Side-chain edits in a minibinder against an MGMT family protein

The target is an MGMT family protein from Corynebacterium pygosceleis.

Target sequence: MRRLRRASASIPEGMWASYGDVGAAIGTGARAVGTMLATGAGFTGAHRILRADGTVSEGFRWADDGDDRDPRSLLVAEGVVFTGAGRAARICRMEVDELRALISAPSPPG

Starting binder sequence: MSREEVKEALRKFVNKYFDWAIRKYGEQRKELEKARKIALKAIEETKLPDPFVAVVYKLKEIIYSSKDEKLKEALKAVILALLYEIGRLNR

A model of the two together, with the target as the first chain:
Amino acid sequence: MRRLRRASASIPEGMWASYGDVGAAIGTGARAVGTMLATGAGFTGAHRILRADGTVSEGFRWADDGDDRDPRSLLVAEGVVFTGAGRAARICRMEVDELRALISAPSPPG
Amino acid sequence: MSREEVKEALRKFVNKYFDWAIRKYGEQRKELEKARKIALKAIEETKLPDPFVAVVYKLKEIIYSSKDEKLKEALKAVILALLYEIGRLNR
């Protein structure tokens, strides 16, 4: 859970990552990432974790049941470009080694 | 950090890591100098919330359009270094 919270919080506004790439970066699989996001709390940037094809997961839910923000609209406001077929652009995608670099960086005081 | 402080830090990192890349990938110097100029211009012109992301987008555009494997290797290394610095600043 802490590794996933760090990973999701590390994805910058304007970028996205797949469930599989997040899993690879924290040492687990895409399914486990999806389950942890669905059952856990305290995730910043959960809407920046998408299916590998660049689409929002059909099972996506905010941790707060009262939160009805549209994840795709948030991504657009953050600068993510959606291409034909409604897929988040590859140019905006975090690669696994990029995620690892962000996660391994020391945390400065707040 | 203010937006201008972020941009100042980013200019320093871009120059630092392109200086390194040019020393290591000397045969790609001309293309690396062009990429540096594109990155610095992106810092000044970007309206994206995070200027580091604007630089990353521009470098990825070059990577995805290039057939020069050494240039792509150099630019990927610069991207990783910049993302490492953003991680340090944001943690």

All structures and binding outcomes here are computed predictions, and none comes from an experiment.

The first mutant carries R91Y, at the binder's C-terminus, and its predicted engagement of the target wanes. The arginine sits near the like charge of target R6, so removing it might seem helpful. The tyrosine, however, finds no lasting partner, and although binder L83 gains contact with target M94, the contacts do not clearly explain the loss. The starting design remains the running best.

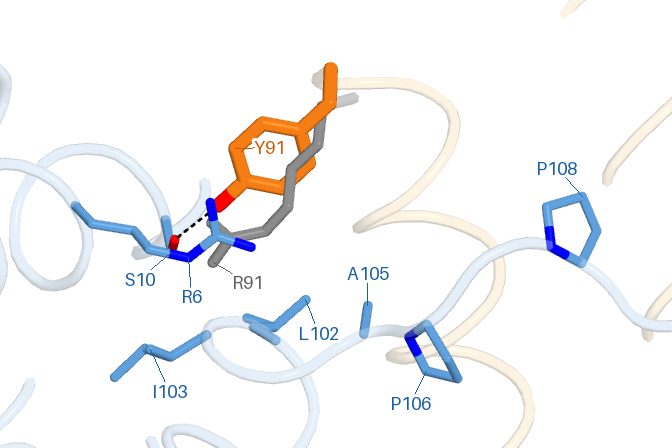
R91Y near target R6, L102 and P106, with the old side chain in gray, the new one in orange and target residues in blue. Dashes in these pictures mark polar contacts in a single prediction; the text follows the consensus of the predictions, so the two can differ.

For V53I, in binder helix 3, the prediction is no real difference. Valine lies against the target loop residues P12, G14 and M15, and isoleucine keeps P12 and M15. The site appears to accept an extra carbon without rewarding it, and V53 stays.

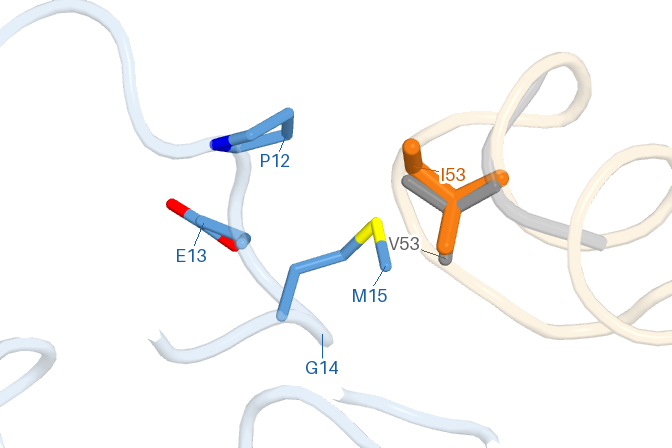
V53I beside target P12, G14 and M15.

Computed binding for L80N, in helix 4, is essentially unaltered. Leucine rests against target D97 and E98, whereas asparagine makes a hydrogen bond to D97. On this acidic patch a polar contact seems a fair exchange for nonpolar packing. The edit is not carried forward.

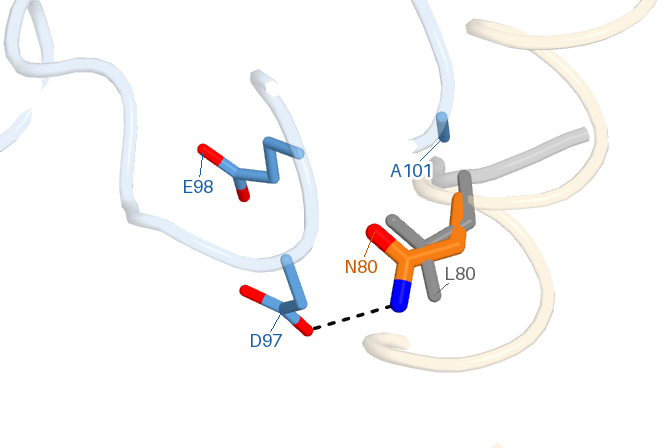
L80N with target D97, E98 and A101.

The binder bearing K60Y, in helix 3, is predicted to engage the target far less tightly than the running best does. Lysine lies along target I91, donates a hydrogen bond to the backbone of R93 and forms a salt bridge with E98. With tyrosine, the binder cannot be placed reliably on the target. A rigid, neutral ring probably cannot replace a flexible chain ending in a positive charge, and K60 is kept.

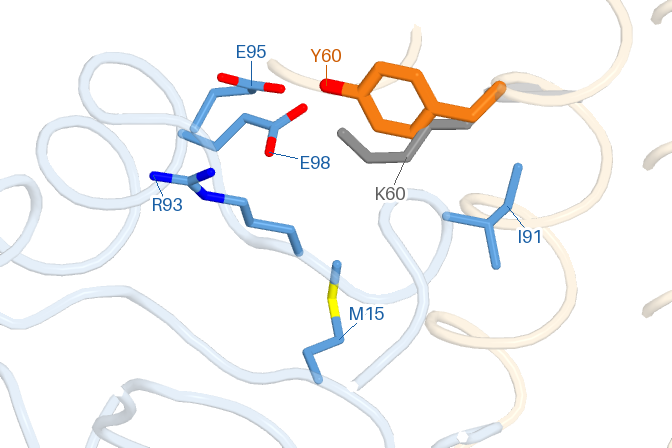
K60Y superimposed on the earlier design's pose, with target I91, R93 and E98.

The predicted affinity of the L89V mutant, set against the running best, comes out even. Neither side chain holds a contact with the target from this helix 4 position. Nearby, binder Y84 picks up target A101 and P109, and binder E85 picks up target P108, to no evident benefit. L89 stays.

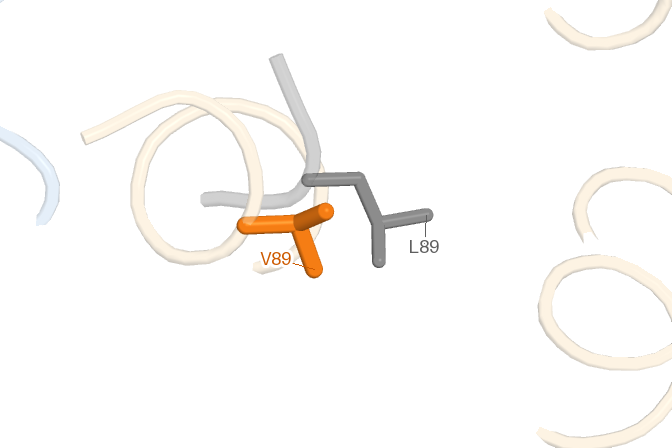
L89V, with no target residue near enough to draw.

Modelled engagement of the target falls sharply with L83K, also in helix 4. Leucine packs against target E98 and L102, while the mutant yields no dependable bound arrangement. Although lysine might be expected to pair with the glutamate, the likely cost is placing a charge against the nonpolar L102. The edit is dropped.

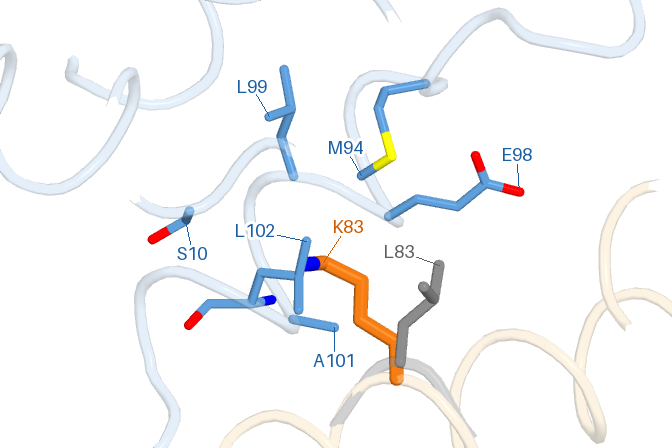
L83K superimposed on the earlier design's pose, with target M94, E98 and L102.

For R91K, the computed verdict is no difference. Lysine remains close to target R6 and adds contact with S107. Since lysine is tolerated where tyrosine is not, the binder's terminus may prefer a flexible, positive side chain despite the neighboring like charge. R91 is retained.

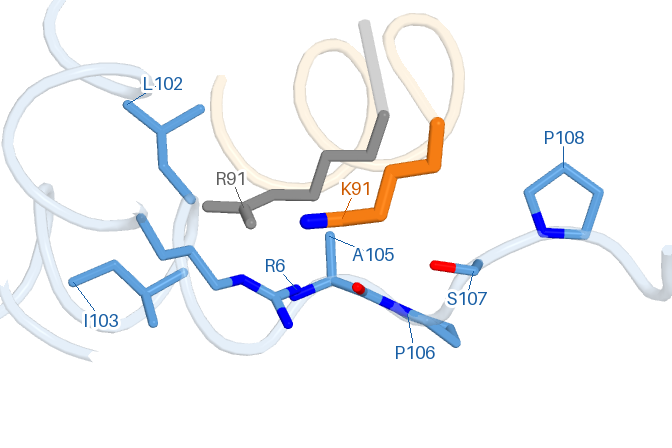
R91K near target R6, P106 and S107.

Computation gives I79Y, in helix 4, much weaker binding. Isoleucine rests on target E98. Tyrosine keeps that contact and adds a hydrogen bond to it, and binder K76 gains a salt bridge with target D97. These gains do not explain the result, though the large ring may fit poorly in the space that isoleucine fills. I79 stays.

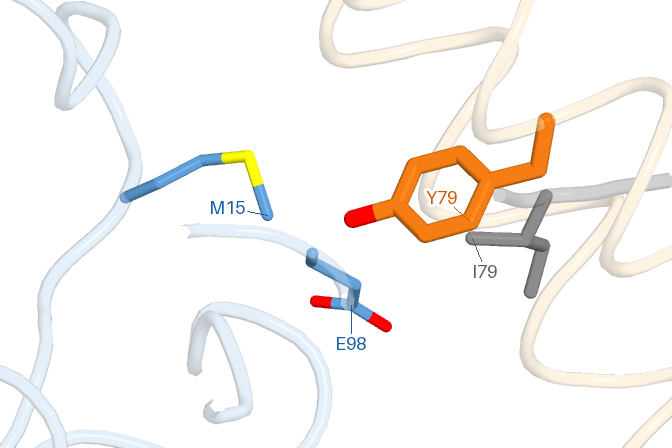
I79Y with target M15 and E98.

The binder bearing P49S, in the loop before helix 3, is predicted to engage the target more tightly than the running best does. Proline leans on target E78, whereas serine forms a hydrogen bond with target E13, and binder Y57 gains packing against target G14. Serine can donate hydrogen bonds, which proline cannot, and it also frees the backbone, so either property may contribute. This mutant becomes the running best.

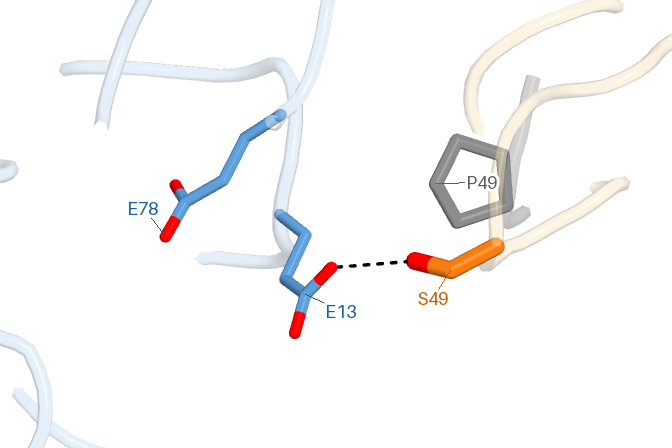
P49S with target E13 and E78.

Set against this new running best, the computed affinity of N15D comes out level. Neither asparagine nor aspartate makes a lasting target contact from this position in helix 1, so the added charge presumably has little to act on. The edit is left behind.

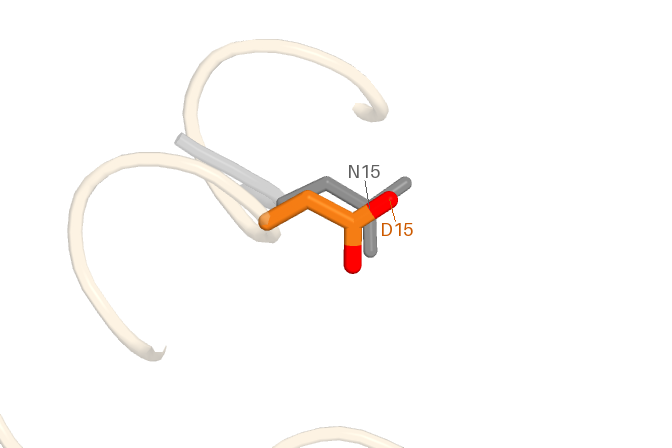
N15D, with no target residue within drawing range.

Predicted engagement persists unchanged with R88K, in helix 4. Arginine only grazes target A105 in the running best, and lysine does the same. The edit preserves both the charge and a marginal contact, and it is not adopted.

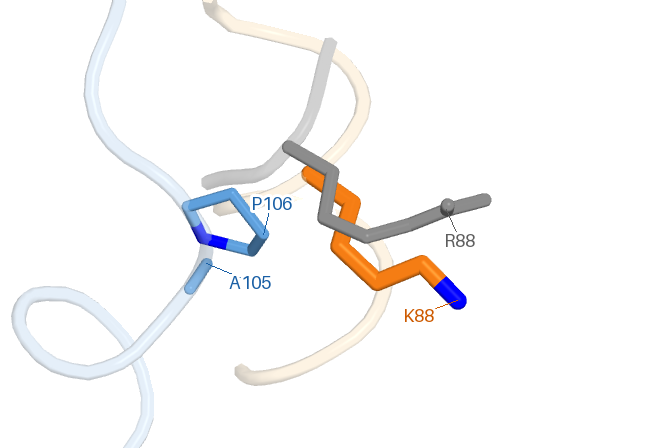
R88K beside target A105 and P106.

For Y57F, in helix 3, the prediction is far worse binding. Tyrosine hydrogen-bonds to the target backbone at G14 and G79 while packing against G14, I91 and C92. Phenylalanine still packs, now against M15, I91 and C92, but without the hydroxyl it loses the backbone bonds. Those bonds therefore appear to supply something that the ring alone cannot. The edit is discarded.

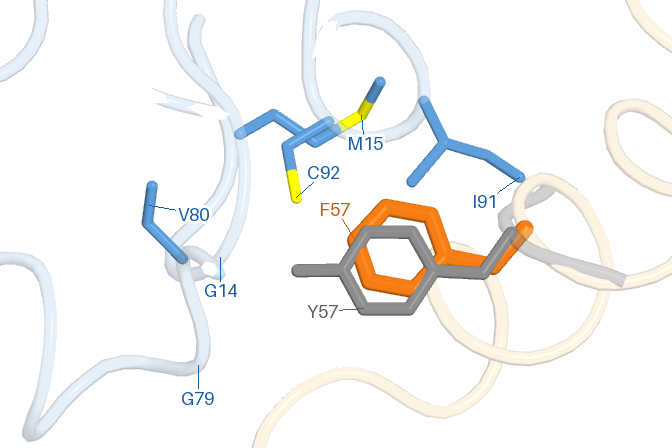
Y57F among target G14, G79, I91 and C92.

Computed for Y57R is tighter binding to the target. Arginine keeps the hydrogen bonds to the backbone of target G14 and G79, and it lies against M15 and C92. Packing on target G14 and I91 is lost here, as is the contact of binder Y84 with target P106. Taken with Y57F, this suggests that the site needs a long hydrogen-bond donor more than an aromatic ring, and the guanidinium group is well suited to backbone carbonyls. Y57R joins P49S in the running best.

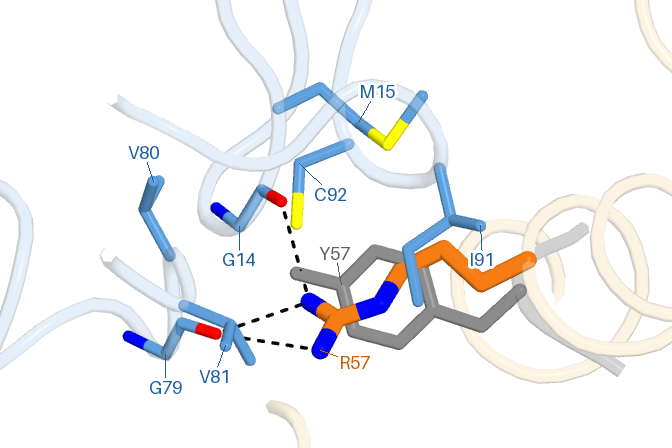
Y57R among target G14, M15, G79 and C92.

The binder bearing I79F is expected to engage the target far less tightly than the running best does. Phenylalanine, like isoleucine, touches target E98. Binder K76 gains salt bridges with target D97 and E98, and binder V56 settles against target M15. However, binder S49 loses its hydrogen bond to target E13, and binder R57 and L83 lose their packing on target M15 and M94, respectively. Both aromatic edits at this position fare badly, which suggests that a bulky ring disturbs the seating of the binder. I79 is again kept.

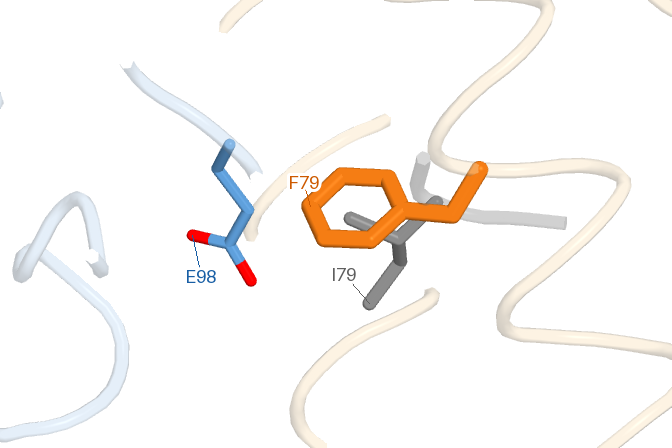
I79F beside target E98.

The modelled affinity of the E33K mutant comes out even with the running best. This helix 2 position has no persistent contact with the target before or after the edit, which is probably why even a reversal of charge is tolerated. E33 stays.

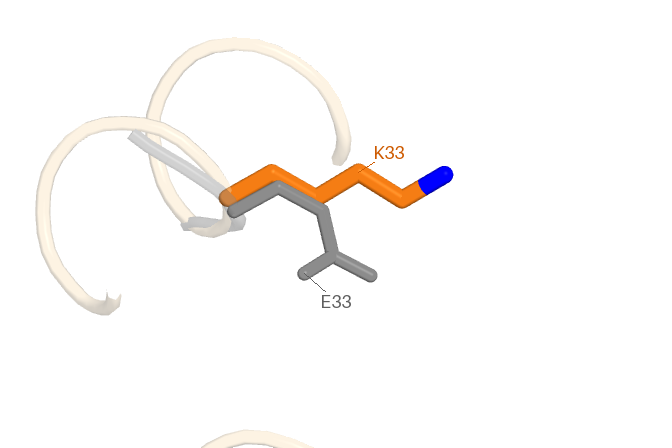
E33K, with no target residue close enough to show.

With E61N, in helix 3, predicted engagement holds steady. Glutamate packs against target I91, which the shorter asparagine only brushes, while binder R91 gains a hydrogen bond to target S107. Either the lost packing matters little or the changes offset each other. The edit is not kept.

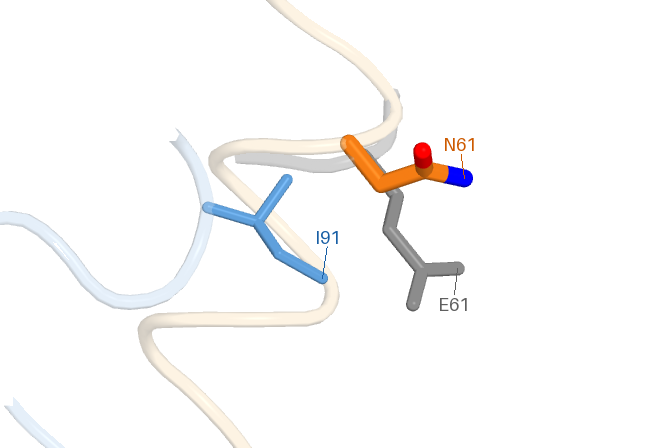
E61N beside target I91.

For V56I, also in helix 3, the computed call is no difference. Valine makes only glancing contact with target M15 in the running best, and the larger isoleucine does no more. With no packing gained, V56 remains.

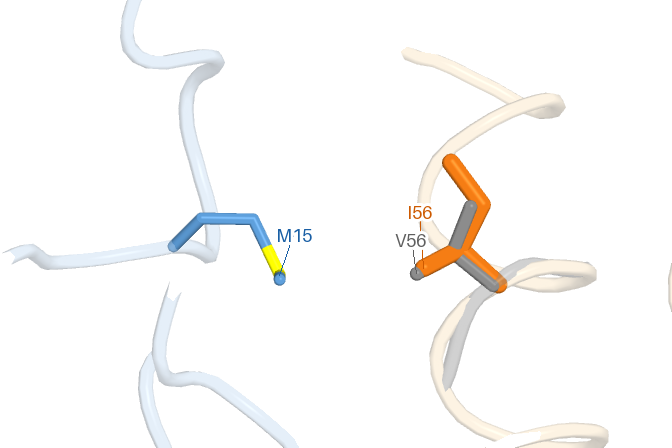
V56I beside target M15.

Computed binding for L83V is about the same as before. Leucine now contacts target M94, E98 and L102, and the shorter valine keeps E98 and L102 while giving up M94. In light of L83K, nonpolar character seems to matter more here than reach. L83 is retained.

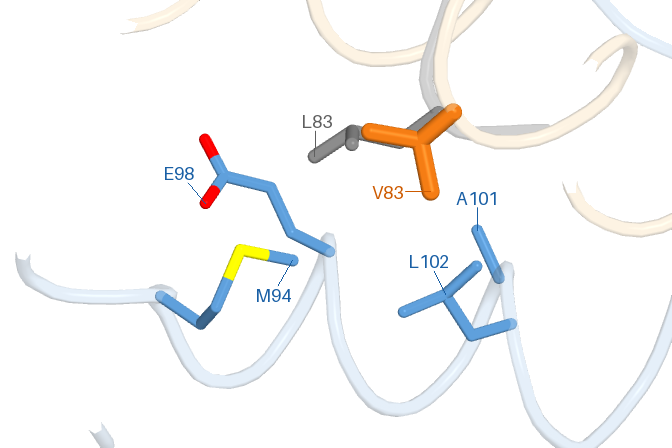
L83V with target M94, E98 and L102.

The binder bearing R88Q is predicted to engage the target about as tightly as the running best does. Arginine now rests against target A105, and glutamine only skims it. Since both lysine and neutral glutamine are tolerated, the charge at this position appears dispensable. The edit is not carried forward.

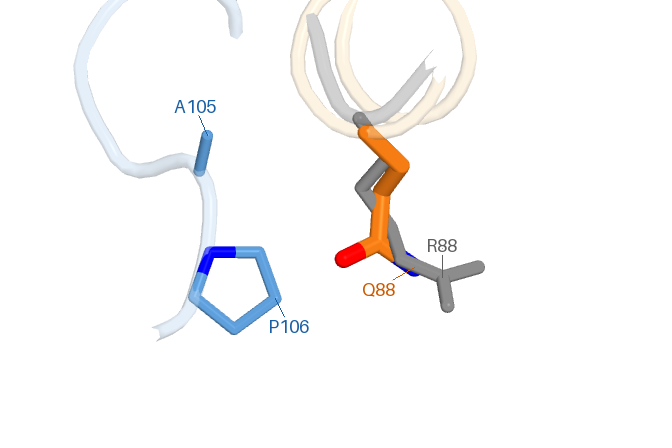
R88Q beside target A105 and P106.

The best design overall combines P49S and Y57R. It is predicted to bind far better than the starting design, and its interface is modelled with confidence.

Final binder sequence: MSREEVKEALRKFVNKYFDWAIRKYGEQRKELEKARKIALKAIEETKLSDPFVAVVRKLKEIIYSSKDEKLKEALKAVILALLYEIGRLNR

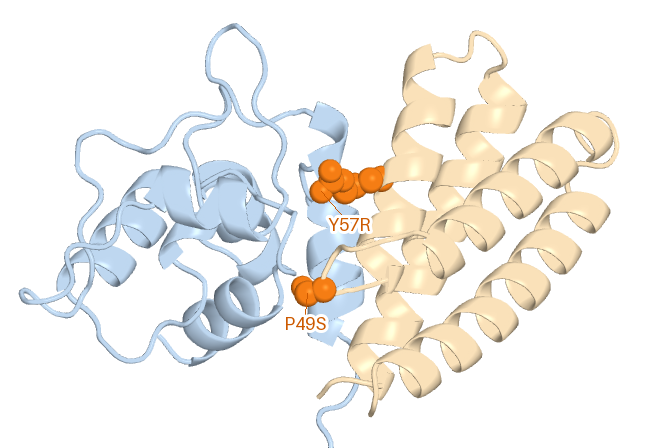
The final complex, with the target in pale blue, the binder in pale orange and the side chains changed by P49S and Y57R as orange spheres.

Against this target, the predictions favor a binder that offers hydrogen-bond donors to the target's loops. Serine at binder position 49 reaches target E13, and arginine at 57 reaches the backbone of target G14 and G79, with tyrosine the next best of those tried. Lysine at 60 links the backbone of target R93 with the charge of E98. In helix 4, they favor aliphatic side chains: isoleucine at 79 against target E98, and leucine or valine at 83 against target E98 and L102. Valine or isoleucine at 53 covers target P12 and M15, and arginine or lysine suits position 91.

Binder positions 15, 33, 56, 61, 80, 88 and 89 accept the edits tried without predicted gain. The predictions weigh heavily against an aromatic ring at 79, lysine at 83, tyrosine at 60 and the loss of the donor at 57, and less severely against tyrosine at 91.